Side-chain swaps in a nanobody modelled against YaaA

The target was YaaA, an S4 domain-containing protein from Bacillota. Its site was a patch of short strands and adjoining loops.

Target sequence: MIVKIHTQYITLGQFLKLAGLISTGGQARKFIEDNKILVNGAAAQQRGKKIHPGDLVIVNKNEYTVTR

Starting nanobody sequence: EVQLVESGGGLVQPGGSLRLSCAASGSISNIIFKAWYRQAPGKGRELVAGISSSGNTYYADSVKGRFTISRDNAKNTLYLQMNSLRPEDTAVYYCAFIEYLPGEDLIEKYWGQGTLVTVSS

Folding the sequences together gives this model.
């Protein structure tokens, strides 16, 4: 799945909302606690983690490419 | 369990090329991410390139346009083609596989022993 952003980066919390994995930003912390999230192969556990164009995000087994 | 063995490192002049191989053995059915990392002396290990199970790729900015990650699933082998090599590419290169076990909600990371690449005149 492709997630298009219009900024230099978004946070992990913003990514989850934009990707349709959560409905509100307040859901981000619980989602991160309940799922395995990799950003470029590294575990991501902070809703403030910056995600840039070109990053590969894997949520459990689902893959997302971030573009501008 | 997965065992990884890297090969293809060596001494090369600036501007030269090398192709690294990573042979995998054991169970690889749940691997979601395969990657090359490198570690220069006195520095931390950094991600160089990665490829997902679907074939989506990532490259560090320092290697974009010069390095190409690829795989041969039939041979259980991961490759890194390194072109236009520079002295700052000198490092031990490590192959890594990441396994996701959804029934156990568990991430496992497997490492090879590394292969040395030296770029020097």
């Amino acid at each position: 799945m492709i997630v298009k952003i219009h900024t230099q980066y978004i946070t992990l919390g913003q990514f989850l909302k934009l990707a349709g994995l959560i409905s509100t930003g307040g859901q981000a912390r619980k989602f991160i606690e309940d799922n395995k999230i990799l950003v470029n192969g590294a575990a991501a556990q902070q809703r403030g983690k910056k995600i840039h164009p070109g990053d590969l995000v894997i949520v459990n087994k689902n893959e997302y490419t971030v573009t501008r | 369990e997965v065992q990884l063995v890297e090969s293809g490192g060596g001494l090369v002049q600036p501007g030269g090329s090398l192709r690294l191989s990573c042979a995998a053995s054991g169970s690889i059915s749940n691997i979601i991410f395969k990657a090359w990392y490198r570690q220069a002396p006195g520095k931390g290990r950094e991600l160089v390139a990665g490829i997902s199970s679907s074939g989506n790729t990532y490259y560090a900015d320092s290697v974009k346009g010069r390095f190409t990650i690829s795989r041969d699933n039939a041979k259980n082998t991961l490759y890194l083609q390194m072109n236009s090599l520079r002295p700052e590419d000198t490092a031990v290169y490590y192959c890594a596989f990441i396994e996701y076990l959804p029934g156990e909600d568990l991430i496992e990371k497997y490492w090879g022993q590394g292969t040395l690449v030296t770029v020097s005149s």

The structures and binding effects described here were computed, and none was measured. Numbering runs sequentially along each chain and follows no antibody scheme. Each trial altered the best design so far, called the template.

At the start, the binder's CDR1 placed I32 against target L38, and F33 against target N40, G41, L56 and I58. CDR2 hydrogen-bonded to target E63, while CDR3 reached target K36, L38, G41, N60 and K61. Below, swapped positions belong to the binder and their contact partners to the target.

Trial 1 swapped I to R at position 98 in CDR3 and was predicted to be very harmful. Isoleucine had rested against L38 and G41, whereas the variant had no reliable binding arrangement. A long, charged side chain probably suited this nonpolar spot poorly.

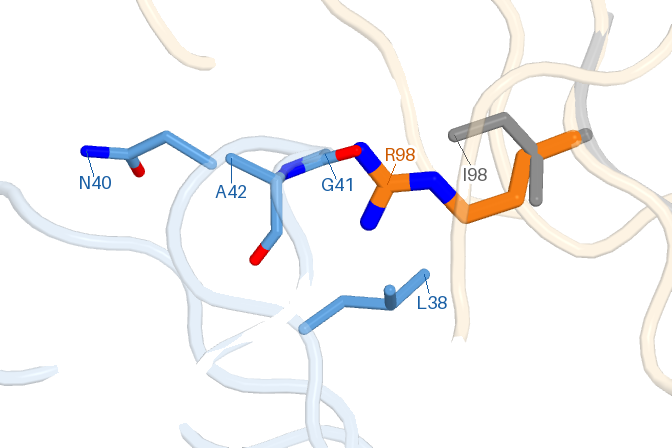
I to R at position 98, overlaid on the template's pose near L38, N40 and G41, with the old side chain gray, the new one orange and target residues blue. Throughout, dashed lines are the polar contacts of just the one model drawn; the text follows the consensus of the predictions, so the two can differ.

Trial 2 combined F to E at position 33, S to R at 54 and D to E at 105, and the calculation strongly disfavored it. The variant could not be placed with confidence. Replacing the ring beside L56 and I58 with a carboxylate was a plausible cause, though the swaps were not separated.

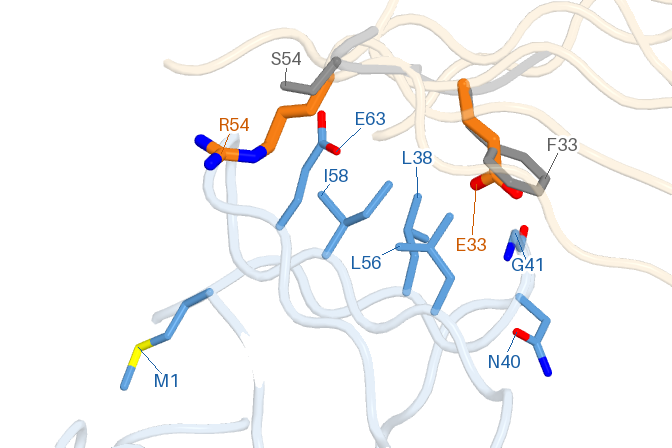
F to E at position 33 and S to R at 54, overlaid on the template's pose near N40, L56, I58 and E63.

Trial 3, S to G at position 52 in CDR2, was expected to enhance affinity and became the template. Serine had hydrogen-bonded to E63, while glycine only grazed L56 and E63. Binder S54 also lost a hydrogen bond to E63, and binder N56 its packing on L56. These losses did not explain the gain, although glycine may have relieved crowding or loop strain.

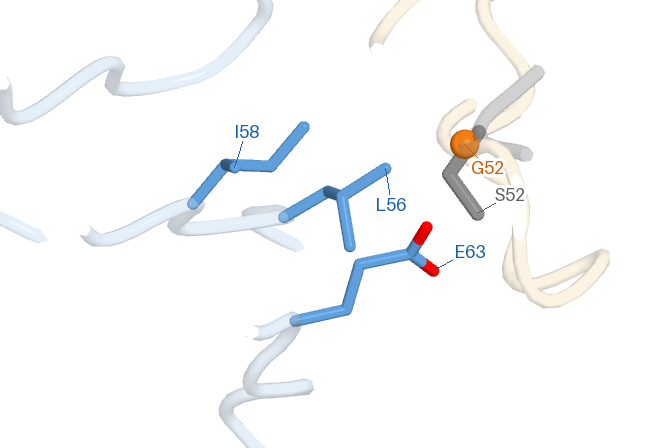
S to G at position 52, with target L56, I58 and E63.

Trial 4 introduced S to N at position 53, N to S at 56 and I to L at 107, a set predicted to be harmless but no improvement. Position 53 kept only its backbone bond to E63, while S56 added a backbone bond there and packed against L56 and E63. Leucine met K36 as isoleucine had. The template stayed.

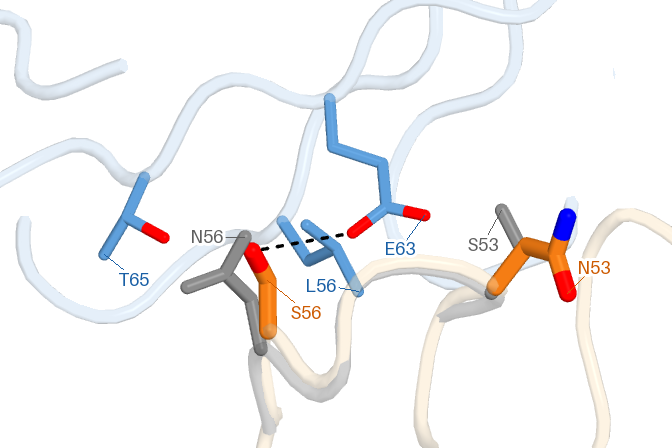
N to S at position 56 and S to N at 53, with target L56, E63 and T65.

In trial 5, G to N at position 52 was expected to reduce affinity sharply. No dependable pose emerged, suggesting that the space beside L56 and E63 accommodated an amide poorly.

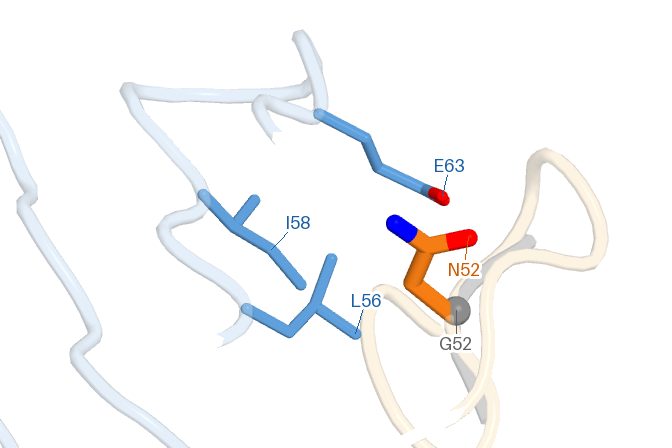
G to N at position 52, overlaid on the template's pose near L56, I58 and E63.

Trial 6, Y to H at position 58 in CDR2, left predicted affinity about the same and was not kept. Tyrosine had lain against N40 and G54. Histidine still packed on N40 and hydrogen-bonded to it and to the G54 backbone, apparently an even trade for the larger ring.

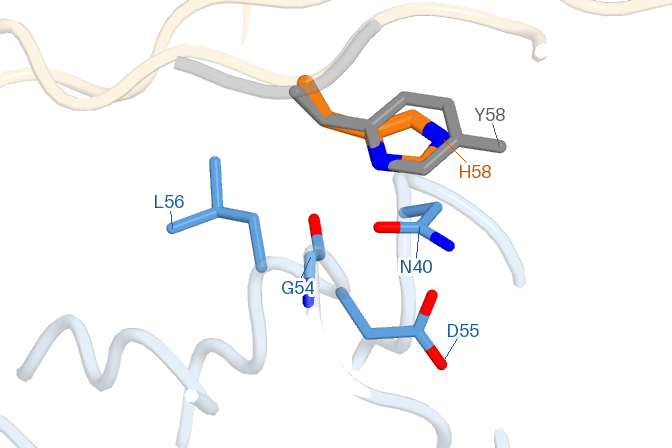
Y to H at position 58, with target N40, G54 and D55.

Trial 7 joined S to G at position 53 with Y to F at both 58 and 100, and the calculation disfavored it. G53 retained only the backbone bond to E63, and F58 added D55 to its neighbors. In CDR3, F100 kept K36 but lost N60 and K61, and binder P102 also left K61. This looser CDR3 contact may have contributed.

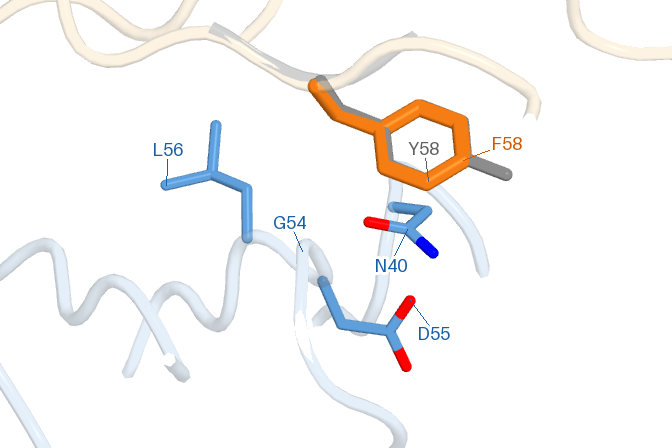
Y to F at position 58, with target N40, G54 and D55.

Trial 8 made F to E at position 33, Y to F at 58 and I to L at 107, together predicted to be very harmful. No trustworthy complex resulted. The latter two swaps had each appeared in variants that held a pose, so suspicion again fell on placing a charge against L56 and I58.

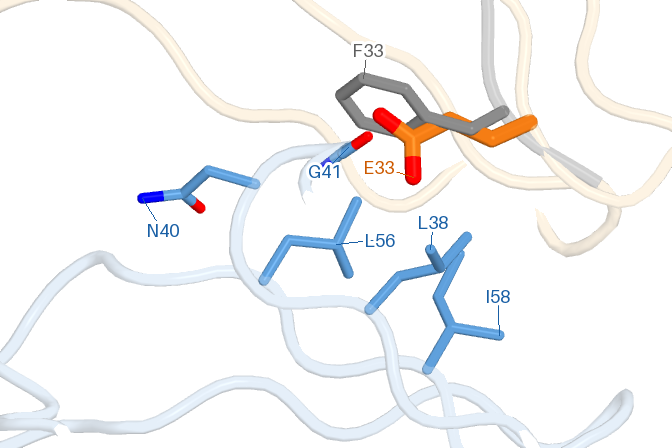
F to E at position 33, with target L38, N40, G41, L56 and I58.

Trial 9 swapped Y to K at position 100 and was expected to reduce affinity. Tyrosine had spanned K36, N60 and K61, but lysine reached only N60, and binder P102 lost K61. A flexible cation was probably a poor substitute for a broad ring between target lysines.

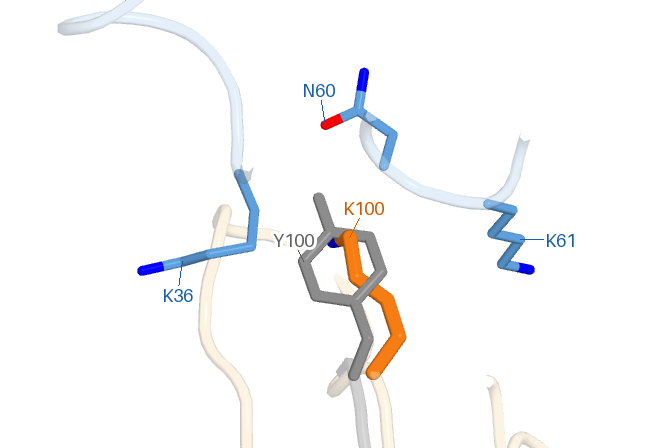
Y to K at position 100, with target K36, N60 and K61.

The swaps in trial 10, S to D at position 53, N to R at 56 and T to S at 57, were strongly disfavored by the calculation. R56 turned a hydrogen bond with E63 into a salt bridge, while D53 kept only the backbone bond and S57 lost a faint contact with G54. Binder I32 gained K61 as P102 lost it, and binder S54 regained a bond to E63. An acid beside E63 may have been costly, but the contacts did not explain so large a drop.

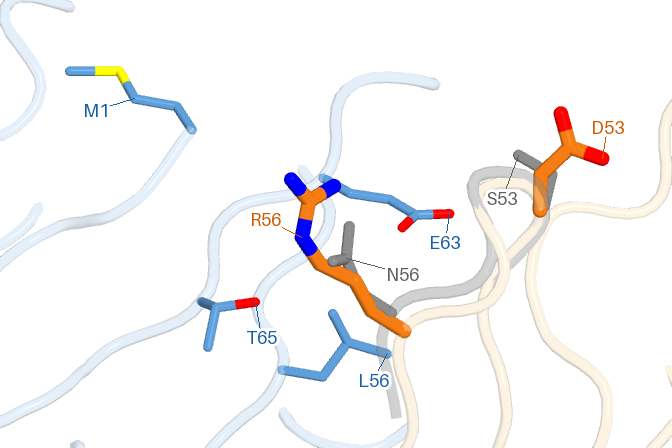
N to R at position 56 and S to D at 53, with target L56, E63 and T65.

Trial 11 combined I to V at position 32, D to N at 105 and I to P at 107. The set was predicted to be helpful and became the template. V32 only brushed L38 and I58, N105 gave up a marginal contact with K36, and P107 moved from K36 onto L38 and A43. Binder Y100 gained L38 and lost N60, while binder I98 left L38 and G41. In CDR2, S54 gained packing on E63, and Y58 on D55. Reseating CDR3 on nonpolar surface may have helped, though no single swap could be credited.

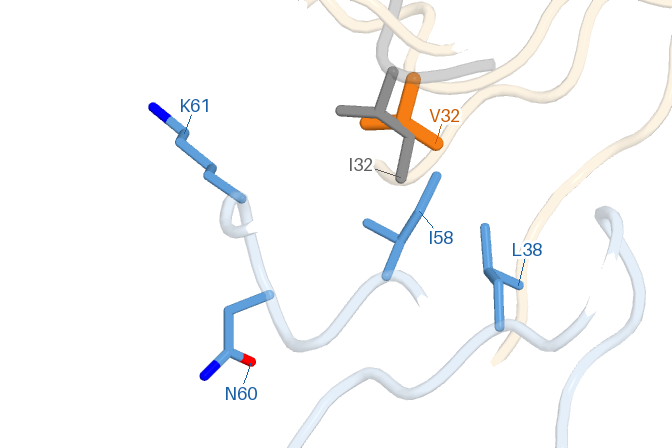
I to V at position 32, with target L38, I58, N60 and K61.

Trial 12, G to P at position 52, was predicted to be severely harmful. Glycine's light contact with L56 and E63 gave way to an uncertain pose. Proline adds bulk and restricts the backbone, and either could have disturbed CDR2.

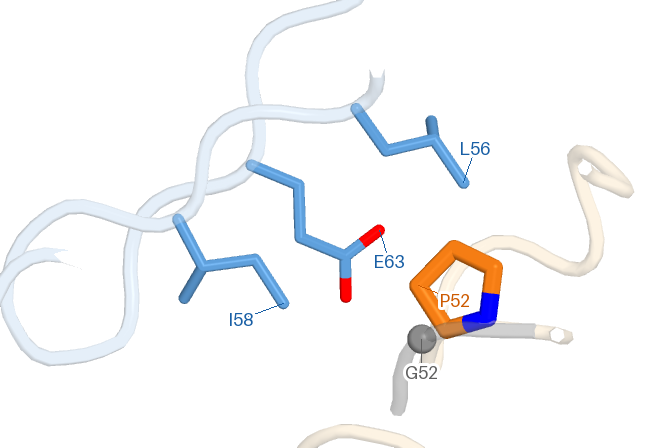
G to P at position 52, overlaid on the template's pose near L56, I58 and E63.

In trial 13, V to P at position 32, S to G at 54 and Y to S at 100 were together expected to reduce affinity. P32 remained peripheral, and G54 kept the backbone bond to E63 but lost its packing there. S100 touched L38 but no longer K36. The smaller side chains probably covered too little of the target.

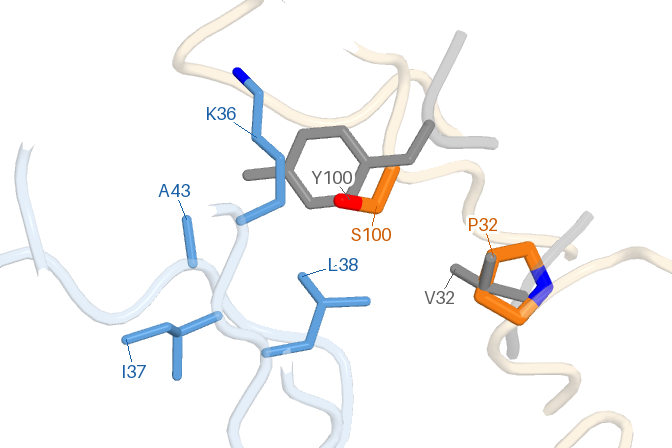
Y to S at position 100 and V to P at 32, with target K36, I37, L38 and A43.

Trial 14 made I to T at position 28, Y to W at 100 and E to Y at 108. The calculation favored this set, which became the template. Tryptophan extended tyrosine's packing on K36 and L38 to I37 and A43, and binder V32 settled against L38. Positions 28 and 108 made no lasting contact before or after, so the larger ring was the likeliest contributor, although it was not tested alone.

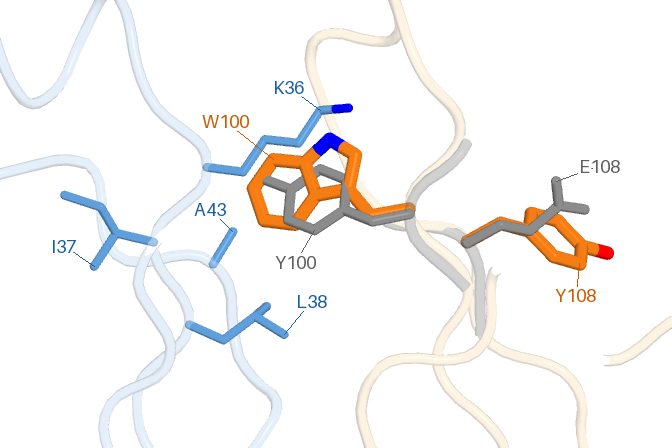
Y to W at position 100 and E to Y at 108, with target K36, I37, L38 and A43.

Trial 15, with N to D at position 56, L to V at 101 and G to P at 103, was expected to reduce affinity greatly. In the template, N56 had packed on L56 and bonded to E63, L101 had made a backbone bond to K36, and G103 had skimmed K36. The variant's placement was unreliable, perhaps through repulsion from E63 combined with a stiffened CDR3.

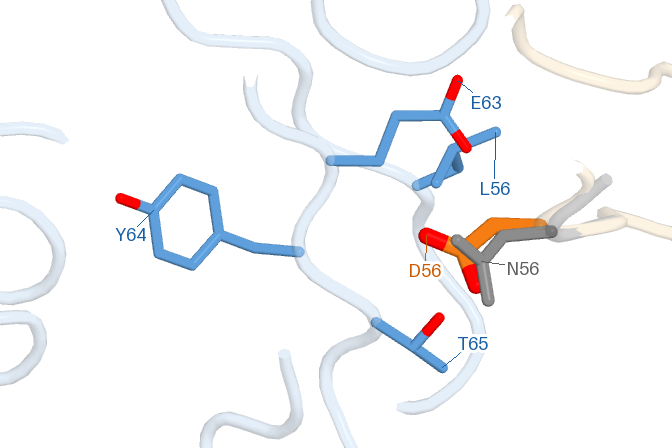
N to D at position 56, overlaid on the template's pose near L56, E63 and T65.

Trial 16 paired N to D at position 56 with Y to H at 58 and L to W at 101, and was predicted to be harmful. H58 bonded to N40 and G54 as it had earlier, and W101 preserved the backbone bond to K36. D56 kept its backbone bond to E63 but traded the other hydrogen bond for a close approach of like charges, the most plausible penalty.

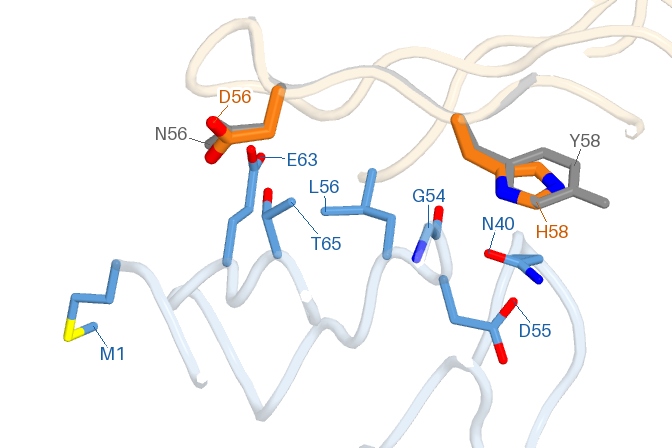
Y to H at position 58 and N to D at 56, with target N40, G54, L56 and E63.

Trial 17 introduced S to R at position 54, Y to Q at 58 and G to D at 103, with little predicted effect, so the template stayed. R54 held E63 and added a bond to the K61 backbone, while Q58 kept N40 and D55 but lost G54. D103 made no lasting contact, and backbone bonding to K36 passed from binder L101 to P102 and E104. Arginine's tolerance here suggested it was not the main problem in trial 2.

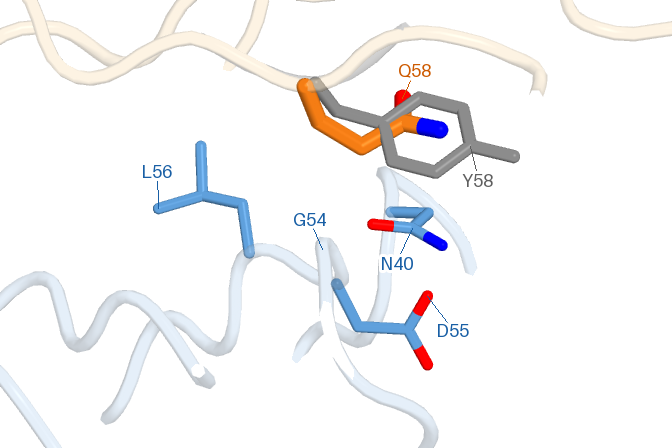
Y to Q at position 58, with target N40, G54 and D55.

Trial 18 repeated G to N at position 52 on the newer template and was disfavored by the calculation, less severely than before. Asparagine packed on L56 and E63, binder S54 traded packing on E63 for a hydrogen bond, and binder Y58 gained L56. However, binder V32 lost L38 and F33 lost I58. Filling this space apparently displaced CDR1 from its nonpolar partners.

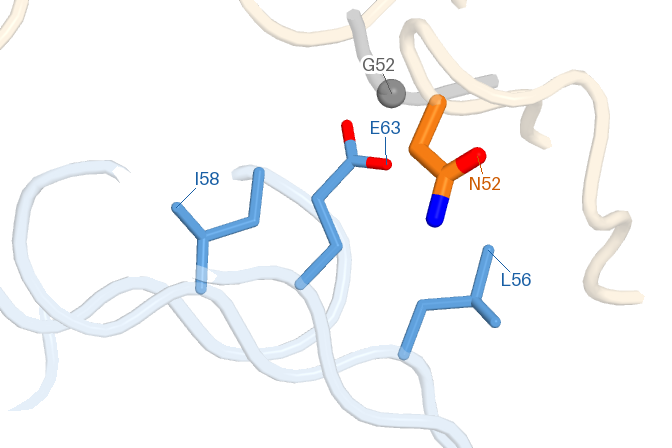
G to N at position 52, with target L56, I58 and E63.

The best design overall came from trial 14 and carried the swaps of trials 3, 11 and 14. Its modelled interface was confident, and it was expected to bind far better than the start.

Final nanobody sequence: EVQLVESGGGLVQPGGSLRLSCAASGSTSNIVFKAWYRQAPGKGRELVAGIGSSGNTYYADSVKGRFTISRDNAKNTLYLQMNSLRPEDTAVYYCAFIEWLPGENLPYKYWGQGTLVTVSS

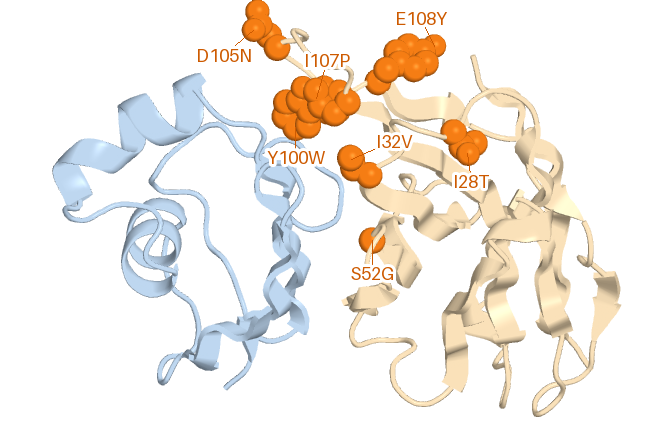
The final complex, with the target pale blue, the binder pale orange and side chains that differ from the start as orange spheres.

The predictions favored nonpolar cover over the target's exposed strands. Binder F33 lay across N40, G41, L56 and I58, a large aromatic at position 100 spanned K36, I37, L38 and A43, and compact V32 and P107 flanked L38. In CDR2 they favored glycine at 52, with S53, S54 and N56 hydrogen-bonding to target E63, largely through the backbone. Position 58, beside target N40, accepted tyrosine or histidine, and glutamine in combination. Framework L47 also met N40, and the backbone of binder L101 held target K36. The calculations argued against arginine at 98, lysine at 100 and added bulk at 52. Less directly, they argued against a small residue at 100 and acids at 33, 53 or 56. Extra hydrogen bonds or a salt bridge did not ensure better predicted binding.